Scientist: The target is a ribosomal subunit interface protein, or possibly one domain of it: MQIQLNKDSHIQIDDDIADRLESELASAVERFADRITRLEIHLSDENAGKFGTTDKRCLLEARIAGQQPIVVTHNAGSVKEAFDGAVHRLRSLLDSKLGRSTDHKGGPSIRHMGAEE

The starting binder is a nanobody: QVQLQESGGGLVQAGGSLRLSCAASGRTSRLVPIGWFRQAPGKEREFVATVNTVRDTPVYADFVKGRFTLSRDNAKNMVYLQMNSLKPEDTAVYYCGAGEDYYDPDDPGLYDYWGQGTQVTVSS

Where do they meet?

Colleague: Along the target's strands, including L59, E61 and I70 to T73, with nearby loops and a helix bearing R89, L93 and K97. The binder's CDR1 reaches target E46, CDR2 lies near target L59 and E61, and CDR3 runs between strand and helix. Numbering is sequential along each chain, not an antibody scheme. All structures here are computed models, and every binding outcome is a prediction drawn from them, not a measurement.

Scientist: Every edit is to the binder. What does E100Q in CDR3 do?

Colleague: Predicted affinity is about the same, so the starting design remains the running best. Either residue hydrogen-bonds to target T73 through its backbone, which probably explains why the charge matters little.

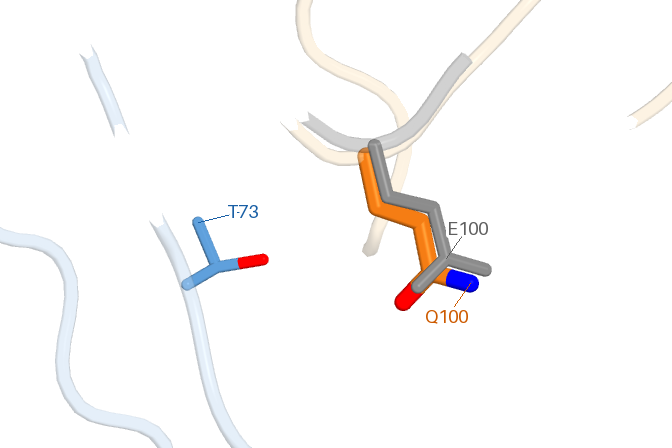
E100Q beside target T73, with the old side chain gray, the new one orange and target residues blue. Dashes in these pictures mark polar contacts in a single prediction; the text follows the consensus of the predictions, so the two can differ.

Scientist: What about Y103A, further along CDR3?

Colleague: No real change in affinity is expected, and the edit is not kept. Alanine still contacts target I70 and L93, and its backbone adds a hydrogen bond to target K97. Binder D101 gains contact with L93 but loses its bond to the target's T73 backbone. The aromatic ring seems dispensable.

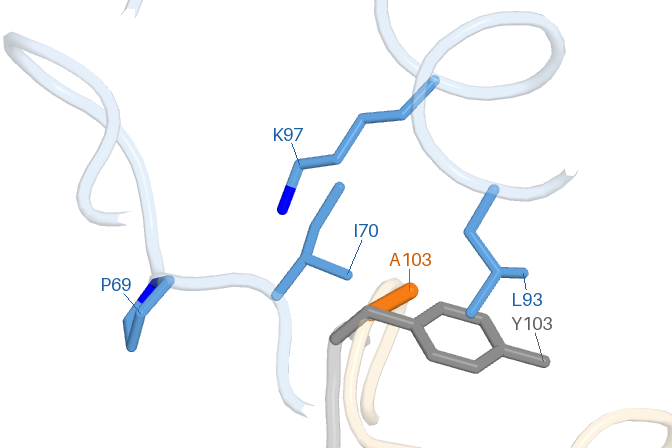
Y103A with target P69, I70, L93 and K97.

Scientist: And D101Q, in the same loop?

Colleague: It is expected to enhance affinity and becomes the running best. The aspartate forms a salt bridge with target R89. Glutamine gives that up, keeps the contact with target V72 and the hydrogen bond to the T73 backbone, and bonds further with T73. A neutral amide may suit this spot because it can both donate and accept hydrogen bonds, and is cheaper to strip of water than a carboxylate.

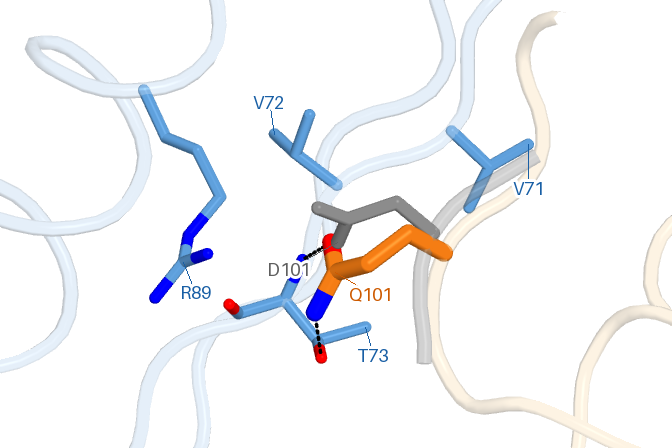
D101Q with target V71, V72, T73 and R89.

Scientist: With Q101 in place, how does V54I+E100G+Q101E fare?

Colleague: Predicted affinity is far lower, so the running best stands. Beforehand, binder V54 in CDR2 touches target V71, E100 pairs with target R57, and Q101 bonds to target T73. The variant has no reliably modeled binding position, so its contacts cannot be read. Glycine may loosen CDR3 and glutamate restores a charge at 101, but no single edit can be blamed.

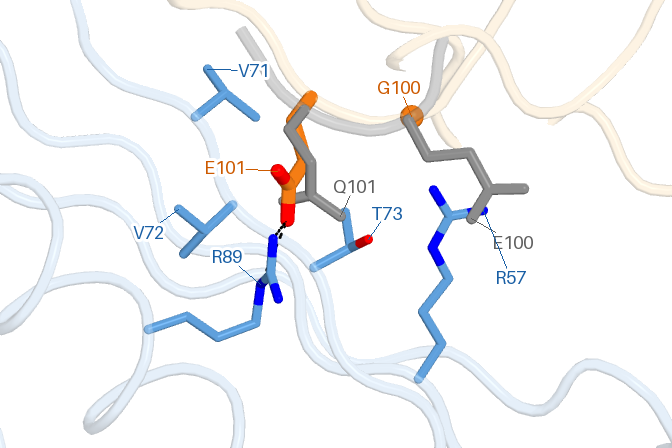
Q101E and E100G with target R57, V71, V72, T73 and R89.

Scientist: Next is R27T+R30N+D104E, spanning CDR1 and CDR3.

Colleague: That is expected to reduce affinity sharply and is dropped. Both binder arginines lose their salt bridges to target E46. T27 finds no lasting partner, while N30 bonds to target R57 and touches T73. E104 preserves the pairing with target K97. Elsewhere, binder R55 gains a salt bridge to target E40, but binder Q101 loses its bonds to T73 and E100 its pairing with R57. Removing positive charge near E46 is a plausible cause, though the edits are not separated.

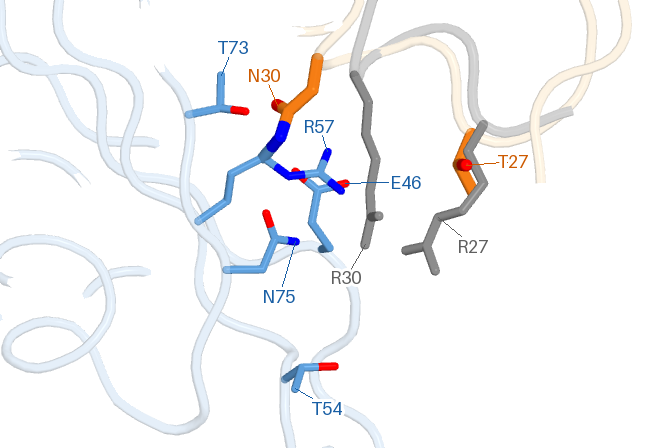
R30N and R27T with target E46, T54, R57, T73 and N75.

Scientist: What happens with V54W in CDR2?

Colleague: Predicted affinity is higher, and W54 joins Q101 in the running best. Where valine touches target V71, tryptophan lies against target L59 and E61. Its broad ring probably covers more of the strand surface, including the leucine and the hydrocarbon part of the glutamate. The improvement comes even though binder E100 loses its salt bridge to target R57.

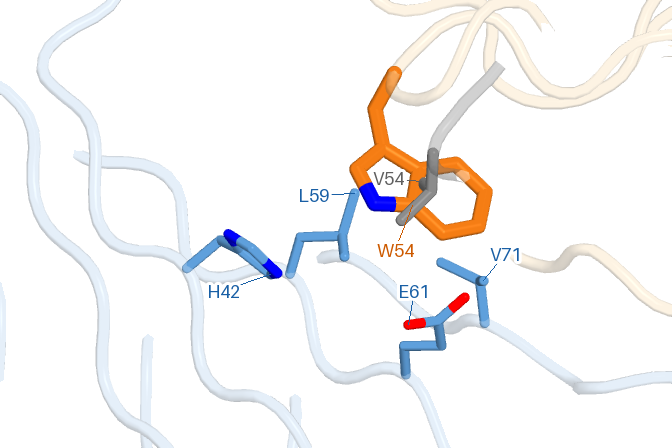
V54W with target H42, L59, E61 and V71.

Scientist: How about P33I in CDR1?

Colleague: Affinity is predicted to be much lower, so proline stays. Neither residue holds a lasting contact with the target. Yet binder R27 loses its salt bridge to target E46, and R30 loses its pairings with target E46 and D55. Binder W54 gains a hydrogen bond to target E61 and Y103 touches target K97, apparently without compensating. Proline restricts the backbone, so it may hold CDR1 in a useful shape.

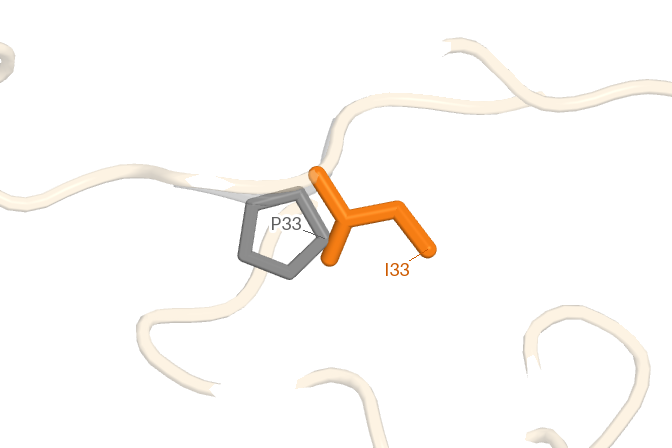
P33I, with no target residue close enough to be drawn.

Scientist: And Y102E, back in CDR3?

Colleague: A large drop in affinity is expected, and the edit is discarded. In the running best's model the tyrosine only grazes target V71, while glutamate forms a salt bridge with target R89. Those contacts alone don't explain the loss. Possibly the ring helps seat the loop along the strand, and a charge there pulls it toward the helix.

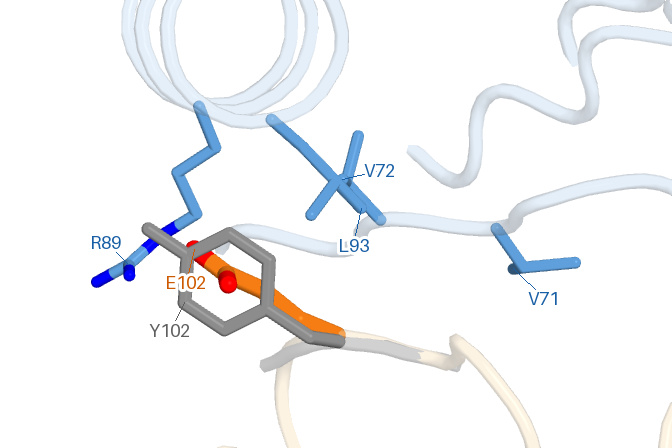
Y102E with target V71, V72, R89 and L93.

Scientist: What comes of R30Q+R55Q+V59L, across CDR1 and CDR2?

Colleague: Predicted affinity falls steeply, leaving the running best unchanged. Before the edits, binder R30 pairs with target E46 and D55, binder R55 pairs with target E40 and E61, and binder V59 brushes target Q68. Afterward, the binder cannot be placed with any certainty. Glutamine cannot form salt bridges, so neutralizing the arginines is a likely cause, but the individual contributions are unknown.

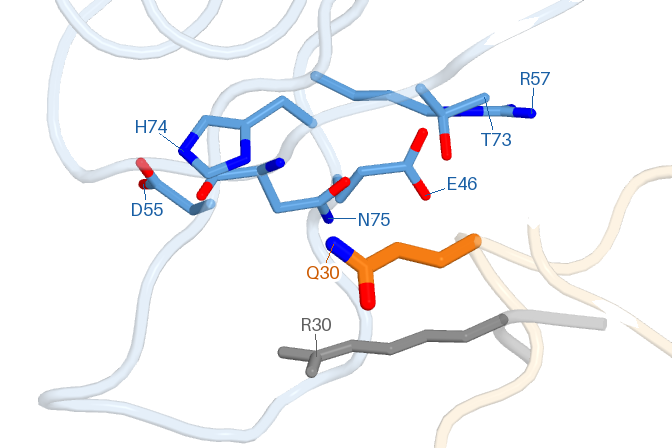
R30Q with target E46, D55, R57, T73, H74 and N75.

Scientist: What about V59Y+E100Q+P105I, in CDR2 and CDR3?

Colleague: Expected affinity is essentially level, and none of these is carried forward. Binder Y59 makes fuller contact with target Q68 than valine does, Q100 retains the backbone bond to target T73, and position 105 stays clear of the target with either residue. The added contact brings no evident net benefit.

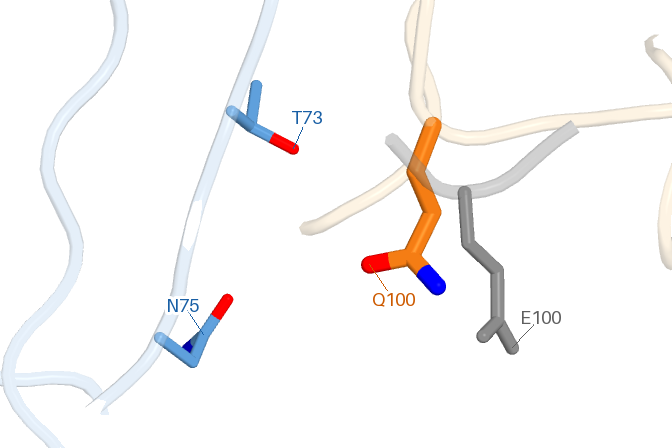
E100Q with target T73 and N75.

Scientist: The next step touches each CDR: R27S+P58T+E100L.

Colleague: The combination is expected to enhance affinity, and all three edits enter the running best. Binder S27 gives up the salt bridge to target E46, position 58 has no persistent contact before or after, and L100 keeps the backbone bond to target T73. The contacts don't explain the gain, and no one edit can take the credit. Still, R27 is evidently dispensable in this setting, where binder R30 remains paired with E46.

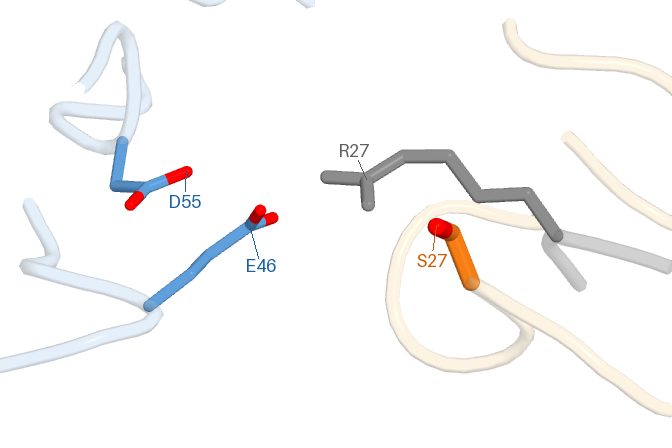
R27S with target E46 and D55.

Scientist: How does P33I do on this new background?

Colleague: Predicted affinity is again far lower, and proline is retained. Position 33 still makes no regular contact with the target. Binder S29 gains a hydrogen bond to target E46 and D104 presses against target K97, but Q101 loses its bond to the target's T73 backbone. Different contacts suffer on the two backgrounds, which suggests an indirect role in shaping the binding loops.

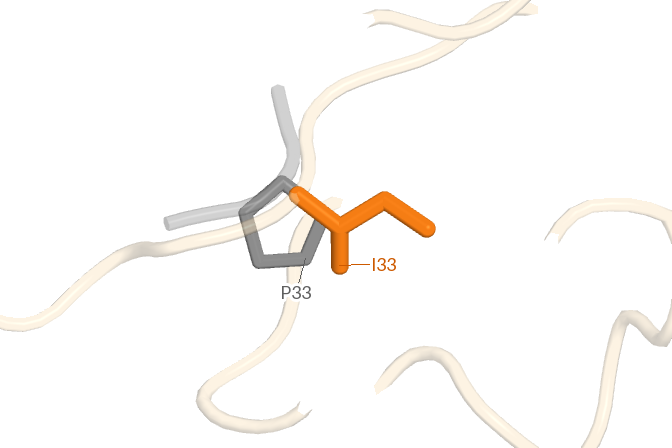
P33I, with no target residue near enough to appear.

Scientist: And V59Y+L100Y+Q101E?

Colleague: This set is expected to reduce affinity greatly and is not adopted. Binder Y59 rests against target Q68. Y100 lacks the backbone bond to target T73, only skimming it and R57. E101 keeps glutamine's contacts and adds a salt bridge to target R89. Meanwhile binder R30 leaves target N75 and crowds the like-charged R57. Since V59Y appeared earlier in a neutral combination, suspicion falls on the CDR3 edits, without singling out either.

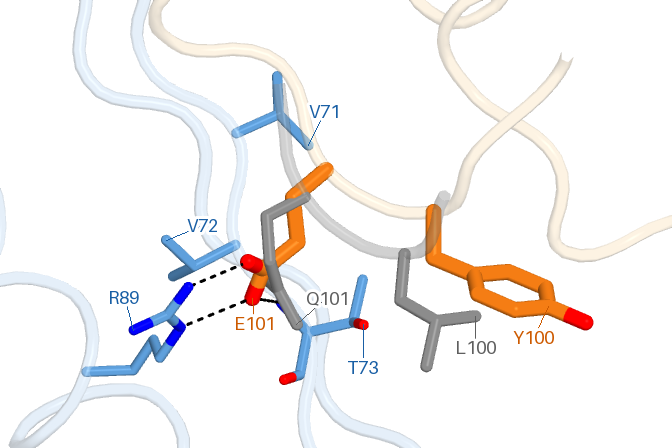
Q101E and L100Y with target V71, V72, T73 and R89.

Scientist: What is predicted for R30P+V32A+L100Y?

Colleague: Much lower affinity, so the running best holds. No trustworthy arrangement of the complex emerges. Proline cannot reproduce binder R30's salt bridges to target E46 and D55, alanine offers target V71 less surface than binder V32 does, and tyrosine may disturb position 100's backbone bond to target T73. Any of these could contribute.

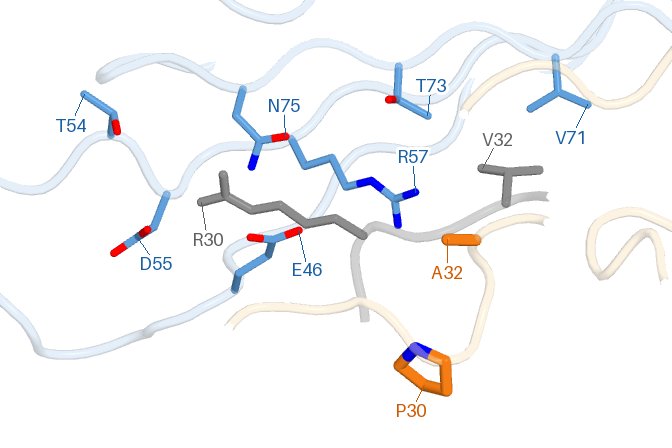
R30P and V32A, laid onto the earlier design's pose, with target E46, T54, D55, R57, V71, T73 and N75.

Scientist: What does L100D do by itself?

Colleague: It is expected to reduce affinity substantially, so leucine stays. Aspartate keeps the backbone bond to target T73 and adds a salt bridge to target R89. However, binder Q101 loses its bond to the T73 backbone and R30 its pairing with target E46, despite new contacts from binder S29 and D104. Glutamate and glutamine perform alike here earlier, so charge alone is an unlikely explanation. The shorter acid may tug the loop out of position as it reaches for R89.

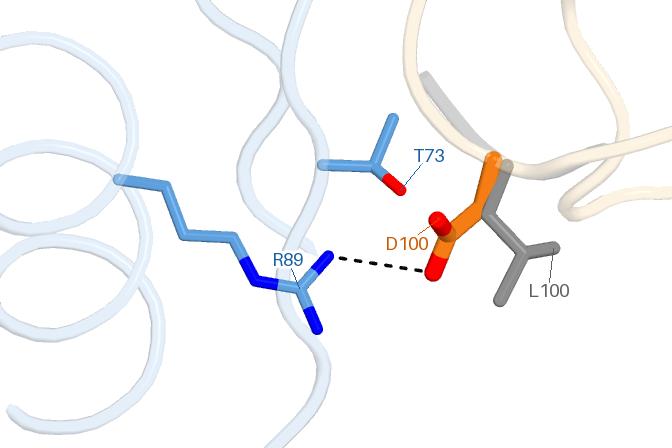
L100D with target T73 and R89.

Scientist: And W54V+L100E+Q101E?

Colleague: Predicted affinity is far lower, and the edits are rejected. The binder shifts on the target. Its V54 makes only glancing contacts where tryptophan lies against target H42 and L59. E100 trades the backbone bond to target T73 for a salt bridge with R57, and E101 pairs with target R89. Binder R55 loses target E40, and R30 moves close to the like-charged R57. Undoing the favorable V54W probably contributes, though the acids may too.

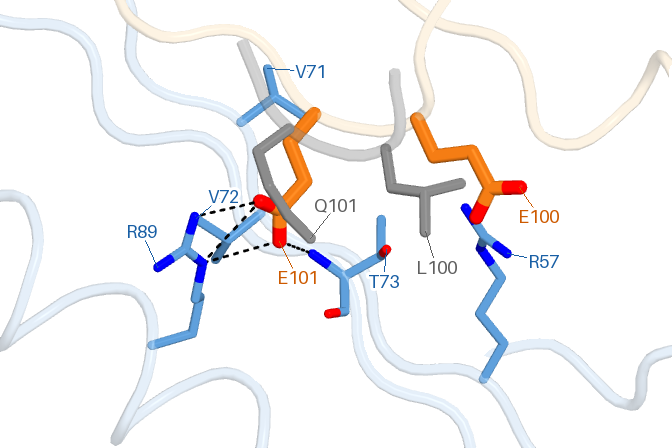
Q101E and L100E with target R57, V71, V72, T73 and R89.

Scientist: Which design comes out best overall?

Colleague: The one carrying R27S+V54W+P58T+E100L+D101Q. Its predicted affinity is far higher than the starting design's, and its interface is modeled with confidence. The sequence is: QVQLQESGGGLVQAGGSLRLSCAASGSTSRLVPIGWFRQAPGKEREFVATVNTWRDTTVYADFVKGRFTLSRDNAKNMVYLQMNSLKPEDTAVYYCGAGLQYYDPDDPGLYDYWGQGTQVTVSS

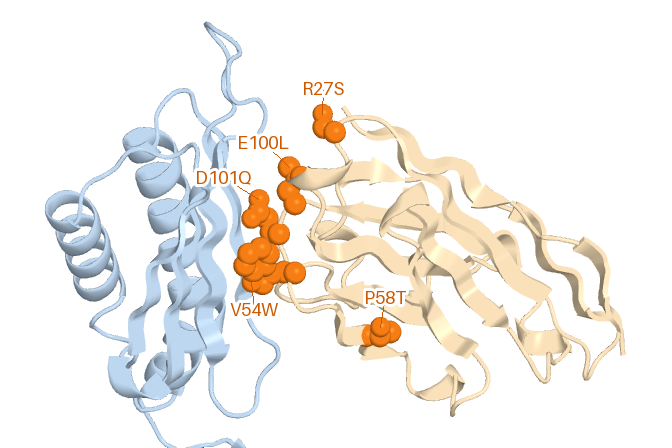
The final complex, with the target pale blue, the binder pale orange and side chains that differ from the start as orange spheres.

Scientist: So what does this target want from a binder?

Colleague: The predictions favor a CDR3 that follows the target's V71 to T73 strand, with backbone hydrogen bonds from binder positions 100 and 102. They favor a neutral amide at 101, tyrosine over glutamate at 102, and a large aromatic at 54 against target H42 and L59. Leucine at 100 belongs to the best combination, though its own contribution is uncertain. Position 103 meets target I70 and L93 with either tyrosine or alanine, and an acid at 104 pairs with target K97.

They also support keeping binder V32 against target V71, R30 facing target E46 and D55, and R55 facing target E40 and E61, although that evidence comes from combined edits. Binder P33 is worth preserving even without a direct contact.

The main thing to avoid is chasing target R89 with an acid at binder position 100, 101 or 102. Every design with that salt bridge has lower predicted affinity than a close relative without it.